# Antibody mutations against a plasmid stabilization protein

A serine ends the sequence of the target, a plasmid stabilization protein from Pseudomonadaceae, and both chains of the starting antibody Fv meet around it. All complexes here are computed models, and all binding outcomes are predictions drawn from them.

Target sequence: MTARAFQVRFSASARTGALDQMHHLAKSVSRREALAKMTSVVDEVASELRKSPLAHPIAAAGAEFGIARYREIAKSGYRAGYLIDEARREAVVLAIFRDGQDIRELLYRHLLIS

Starting Fv: VH: QVQLVQSGAEVKKPGASVKVSCKASGYTSISSAIQWVRQAPGQGLEWMGYIFPNGRIKKYAQNFQDRVTMTRDTSISTAYMELSRLRSDDTAVYYCARVDKGIDLETTKLYWGQGTTVTVSS VL: DIVMSQSPSSLSASVGDRVTITCKSSQSLFYSKENKNYLAWYQQKPGKSPKLLIYWASNRESGVPDRFSGSGSGTDFTLTISSLQPEDFATYYCQQYYNSRTFGQGTKLEIK

Numbering is sequential along each chain and follows no antibody scheme. Each candidate is made from, and compared with, the best design so far, called the template.

1. Is heavy-chain P53K/I103P a predicted gain, loss or wash? A loss. In the template, P53 in CDR-H2 rests against target F65 and G66, while I103 in CDR-H3 covers target L83, I84, D85 and V92. The candidate cannot be placed reliably on the target. Added charge or a constrained loop could disturb these largely nonpolar contacts, but neither mutation can be singled out.

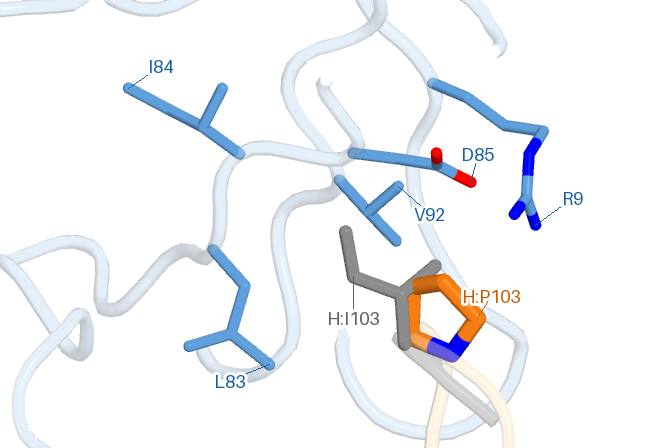
Heavy-chain I103P, with the old side chain in gray, the new one in orange, and target R9, L83, I84, D85 and V92 in blue. The close-ups each come from a single predicted structure, whose polar contacts are dashed; the text follows the consensus of the predictions, so the two can differ.

2. What is the predicted binding consequence of heavy-chain V99L/I103F? Greatly reduced binding. V99 in CDR-H3 lies against target I113 and S114, and heavy-chain I103 against the target's strands. Both replacements are hydrophobic but larger, so crowding is plausible, although no dependable pose is available to confirm it.

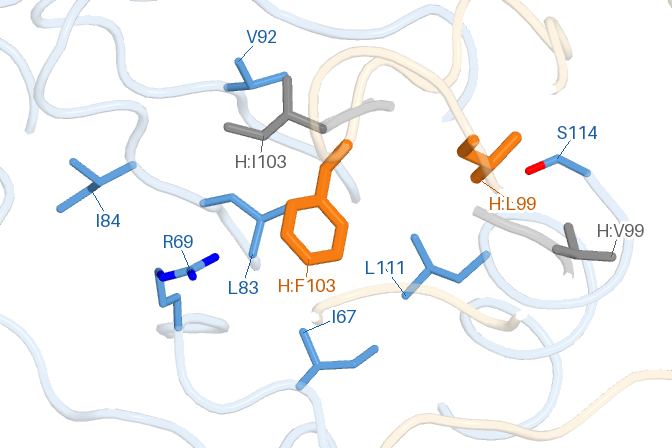
Heavy-chain V99L/I103F with target I67, L83, I84, V92, L111 and S114.

3. What happens to predicted affinity when heavy-chain L110H and light-chain E34M are introduced? It holds about steady, and the template stays. The CDR-H3 histidine keeps leucine's contact with target S114 and adds a hydrogen bond to its backbone. In CDR-L1, glutamate only grazes target L106 and H110, whereas methionine settles against both and R109. Together, the extra contacts bring no clear benefit.

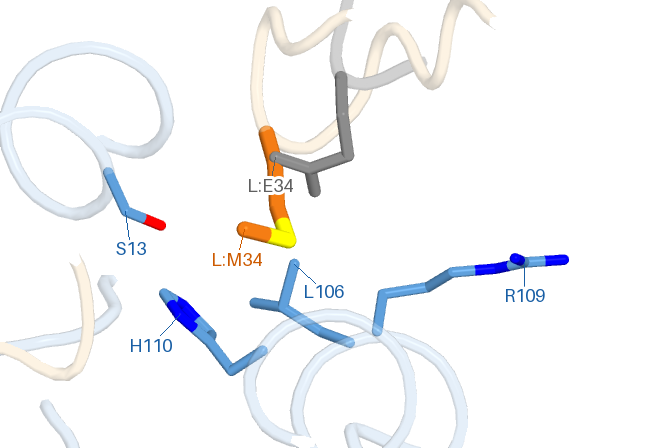
Light-chain E34M with target S13, L106, R109 and H110.

4. What impact does heavy-chain I30L have on modelled binding strength? It decreases. This CDR-H1 isoleucine only brushes target I67 and L83, and the leucine version has no trustworthy pose. Such faint contacts do not explain the loss, though side-chain branching may matter to the loop's shape.

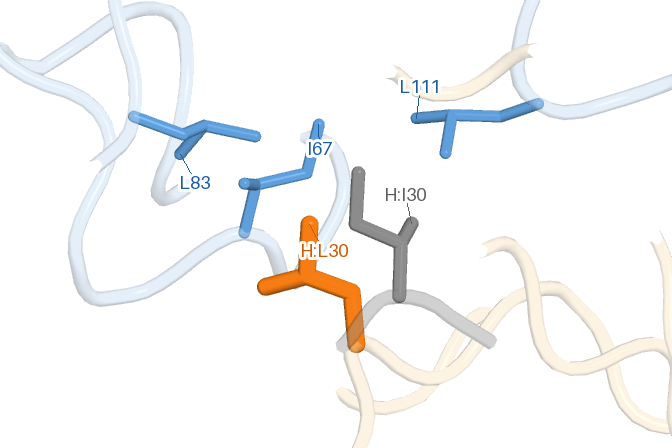
Heavy-chain I30L with target I67, L83 and L111.

5. Is heavy-chain K101S expected to raise, lower or preserve binding? To lower it. The CDR-H3 lysine hydrogen-bonds to the backbone of target H110 and lies along L111 and I113. The candidate's placement is uncertain, but serine is probably too short to do both jobs.

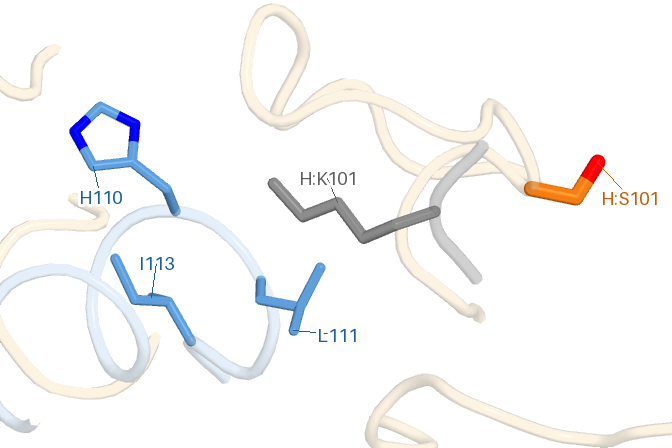
Heavy-chain K101S with target H110, L111 and I113.

6. Gain, loss or wash for heavy-chain D104R with light-chain Y55F? A predicted loss. D104 in CDR-H3 forms a salt bridge with target R9, and the framework tyrosine touches target I113. Arginine would bring like charges together, while phenylalanine removes a hydroxyl. With paired mutations and no reliable pose, the cause remains open.

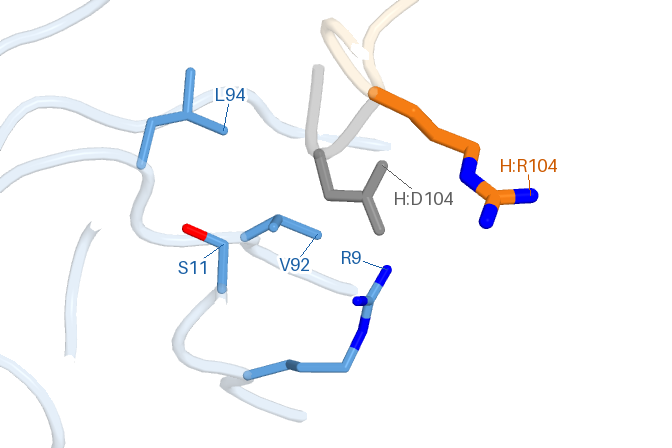
Heavy-chain D104R, laid onto the template's pose, with target R9, S11, V92 and L94.

7. What does light-chain Y97I/R101H mean for computed binding? Enhanced binding, and both CDR-L3 mutations enter the template. Isoleucine keeps tyrosine's contact with target I113. Histidine stays against target L112 but gives up arginine's hydrogen bond to that backbone and its contact with S114. Elsewhere, light-chain Y31 reaches target E105, and light-chain E34 bonds to target S13. Smaller side chains may accommodate the target's tail better, though this candidate cannot divide the credit.

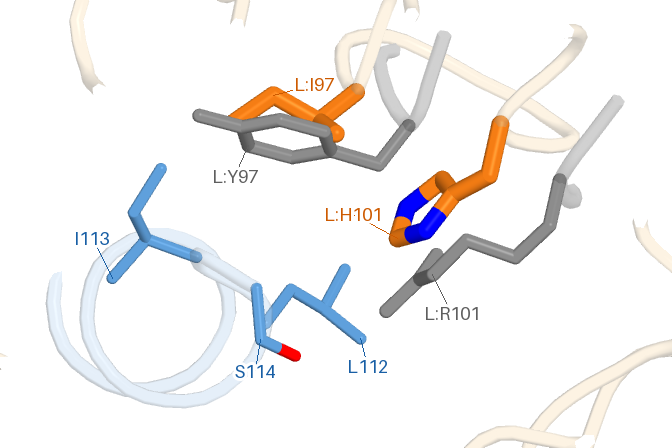
Light-chain Y97I/R101H with target L112, I113 and S114.

8. How does predicted affinity respond to heavy-chain A33M with light-chain Y31V? It falls. In CDR-H1, methionine skims target L111 and L112 just as alanine does. In CDR-L1, tyrosine leans on target E105 and R109, whereas valine makes no lasting contact. Losing the ring is a plausible cost, but methionine's bulk may also contribute.

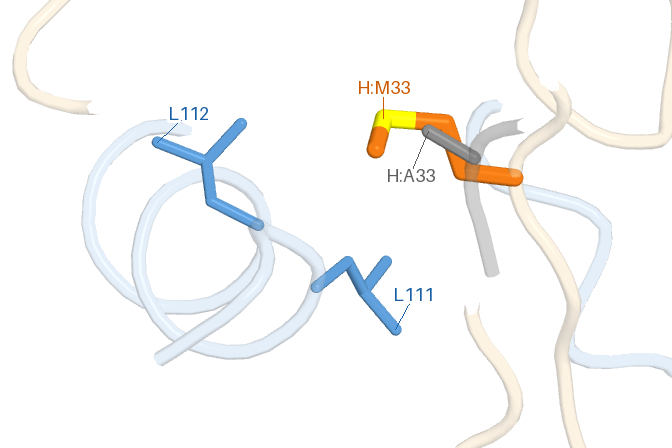
Heavy-chain A33M with target L111 and L112.

9. How does light-chain E34L affect modelled binding strength? It increases, and the mutation is carried forward. Glutamate hydrogen-bonds to target S13 and H110 and touches L106, while leucine nestles against L106, R109 and H110. This helical surface seems to favor nonpolar packing over those polar bonds. Methionine makes similar contacts in candidate 3, where the accompanying mutation may mask a benefit.

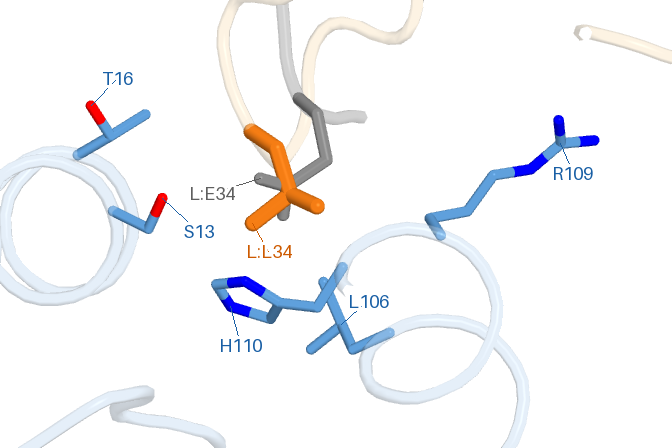
Light-chain E34L with target S13, T16, L106, R109 and H110.

10. Does light-chain Y55I raise, lower or preserve predicted binding? It lowers it. Either framework side chain meets target I113, and light-chain L34 even gains a contact with target S13, so the contacts do not account for the result. Tyrosine may help support the neighboring loops.

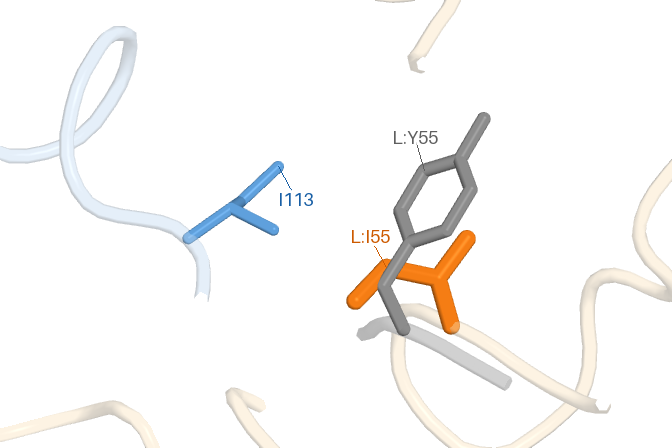
Light-chain Y55I with target I113.

11. Does heavy-chain S31F/T108R compute as a gain, loss or wash? A gain, and the pair joins the template. In CDR-H1, a glancing contact with target G66 gives way to one with L111. In CDR-H3, threonine touches target I113, whereas arginine lies against S114 and hydrogen-bonds to its backbone. The backbones of heavy-chain A33 and target L111 also form a hydrogen bond. Either mutation could be responsible on this evidence.

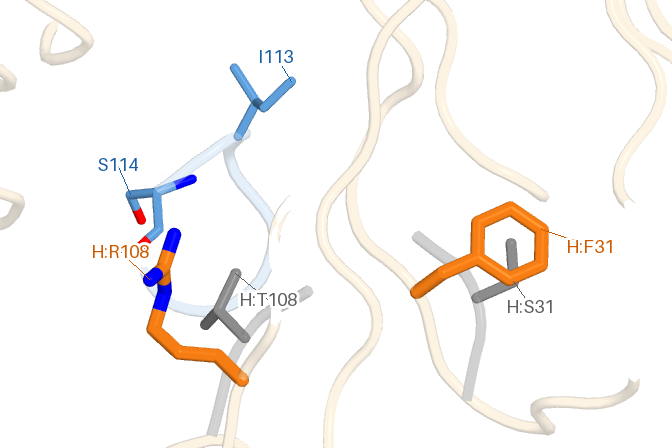
Heavy-chain S31F/T108R with target I113 and S114.

12. What binding consequence is expected from heavy-chain I57Y with light-chain Y38N? Sharply reduced binding. The new CDR-H2 tyrosine keeps isoleucine's contact with target F65 and adds Y108. However, light-chain Y38 in CDR-L1 bonds to the backbone of target R109 and presses against R109 and S114, while asparagine scarcely reaches R109. That loss is the likelier cause, though it is not tested alone.

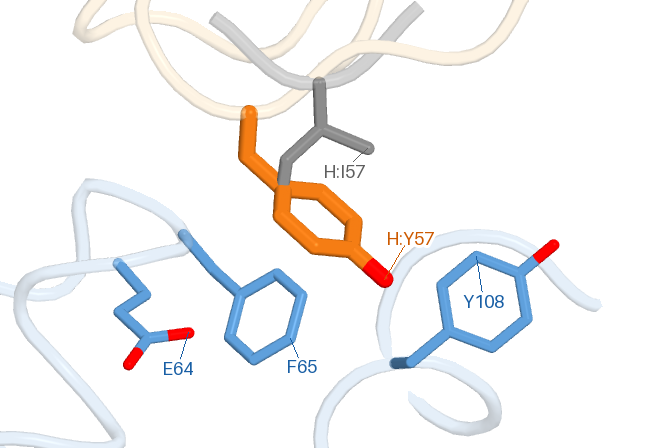
Heavy-chain I57Y with target E64, F65 and Y108.

13. What happens to computed affinity when light-chain I97Y restores the starting residue? It falls steeply. Both side chains contact target I113 and S114, but with tyrosine, heavy-chain A33 and E106 lose their hydrogen bonds to the backbones of target L111 and A12, respectively. The larger ring may shift how the target sits. This single mutation shows that isoleucine matters in the current template.

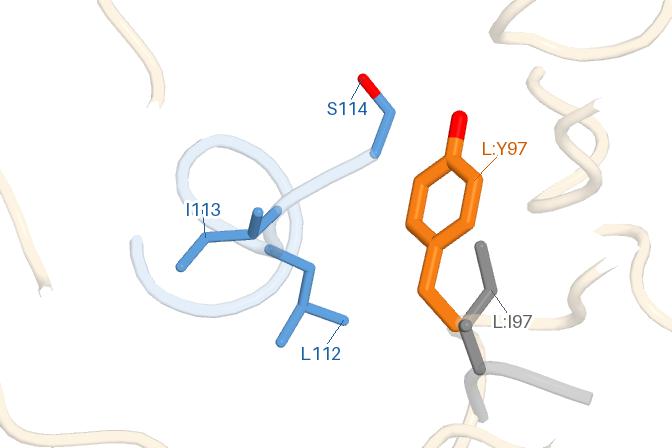
Light-chain I97Y with target L112, I113 and S114.

14. What impact does the reversion heavy-chain R108T have on predicted binding strength? It increases, and threonine returns to the template. Arginine's contacts with target S114 vanish, and threonine makes no stable replacement. Heavy-chain D104 also loses its salt bridge to target R9. Packing elsewhere may compensate, as heavy-chain I30 meets target L83, and heavy-chain F31 and K101 meet target L111. Only heavy-chain S31F now separates this design from candidate 9, so it earns the credit for the gain over that design.

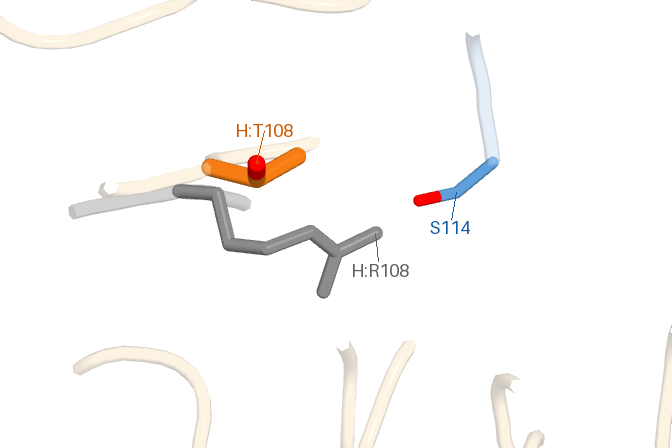
Heavy-chain R108T with target S114.

15. Is light-chain W56Y predicted to raise, lower or preserve binding? To roughly preserve it, so tryptophan stays. This CDR-L2 residue sits at the fringe of target R109, H110 and L112. Tyrosine adds a hydrogen bond to the target H110 backbone, which may only repay the cost of displacing water.

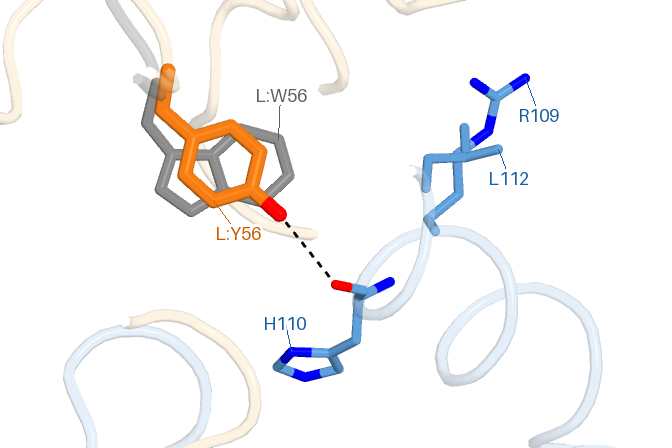
Light-chain W56Y with target R109, H110 and L112.

16. Is heavy-chain Q35H with light-chain K33F a gain, loss or wash? A large predicted loss. The CDR-H1 mutation trades a faint contact with target S114 for one with L112. In CDR-L1, lysine grazes target T16 and L106, while phenylalanine rests on D20 and L106. Meanwhile, heavy-chain F52 parts from target Y108, light-chain Y38 parts from target L112, and the heavy-chain L105 backbone loses its bond to target H110. Either mutation may be unsettling the central interface.

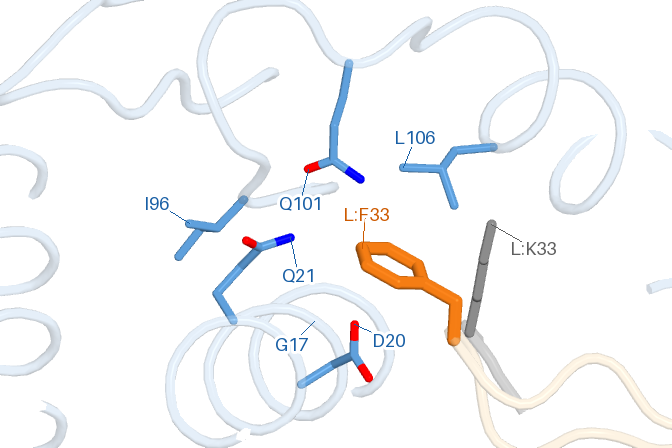
Light-chain K33F with target G17, D20, Q21, I96, Q101 and L106.

The best design overall is candidate 14, carrying heavy-chain S31F and light-chain E34L/Y97I/R101H. It is predicted to bind far better than the start, and its interface is modelled with confidence.

Final Fv: VH: QVQLVQSGAEVKKPGASVKVSCKASGYTSIFSAIQWVRQAPGQGLEWMGYIFPNGRIKKYAQNFQDRVTMTRDTSISTAYMELSRLRSDDTAVYYCARVDKGIDLETTKLYWGQGTTVTVSS VL: DIVMSQSPSSLSASVGDRVTITCKSSQSLFYSKLNKNYLAWYQQKPGKSPKLLIYWASNRESGVPDRFSGSGSGTDFTLTISSLQPEDFATYYCQQIYNSHTFGQGTKLEIK

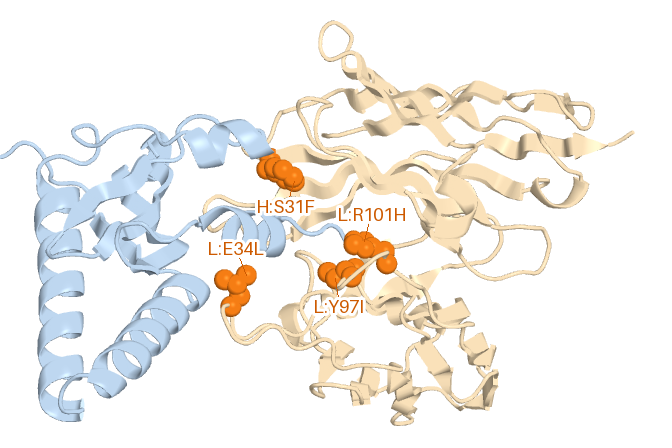
The whole final complex, with the target in pale blue, the binder in pale orange and side chains that differ from the start as orange spheres.

The predictions favor a binder that encloses the target's last helix and tail. Among light-chain residues, that means aliphatic I97 against target I113 and S114, and nonpolar L34 against target L106, R109 and H110. Light-chain tyrosines Y31, Y38 and Y98 gather around target R109, and light-chain Y42 bonds to the backbone of target S114. Light-chain H101 is retained, but its own contribution is untested.

Among heavy-chain residues, the models favor aromatic F31 on target L111 and a long K101 that reaches the target H110 backbone. Heavy-chain I30, I103 and L105 supply aliphatic packing around target L83, while heavy-chain Y50, F52 and I57 cover the aromatic patch of target F65 and Y108.

The predictions argue against tyrosine at light-chain 97, isoleucine at light-chain 55, and leucine, serine or arginine at heavy-chain 30, 101 or 108, respectively. Paired mutations also caution against enlarging heavy-chain V99 and I103 or removing the rings of light-chain Y31 and Y38. An added hydrogen bond does not reliably improve predicted binding, and the models tend to favor well-fitted nonpolar side chains that leave the contacts around the target's tail intact.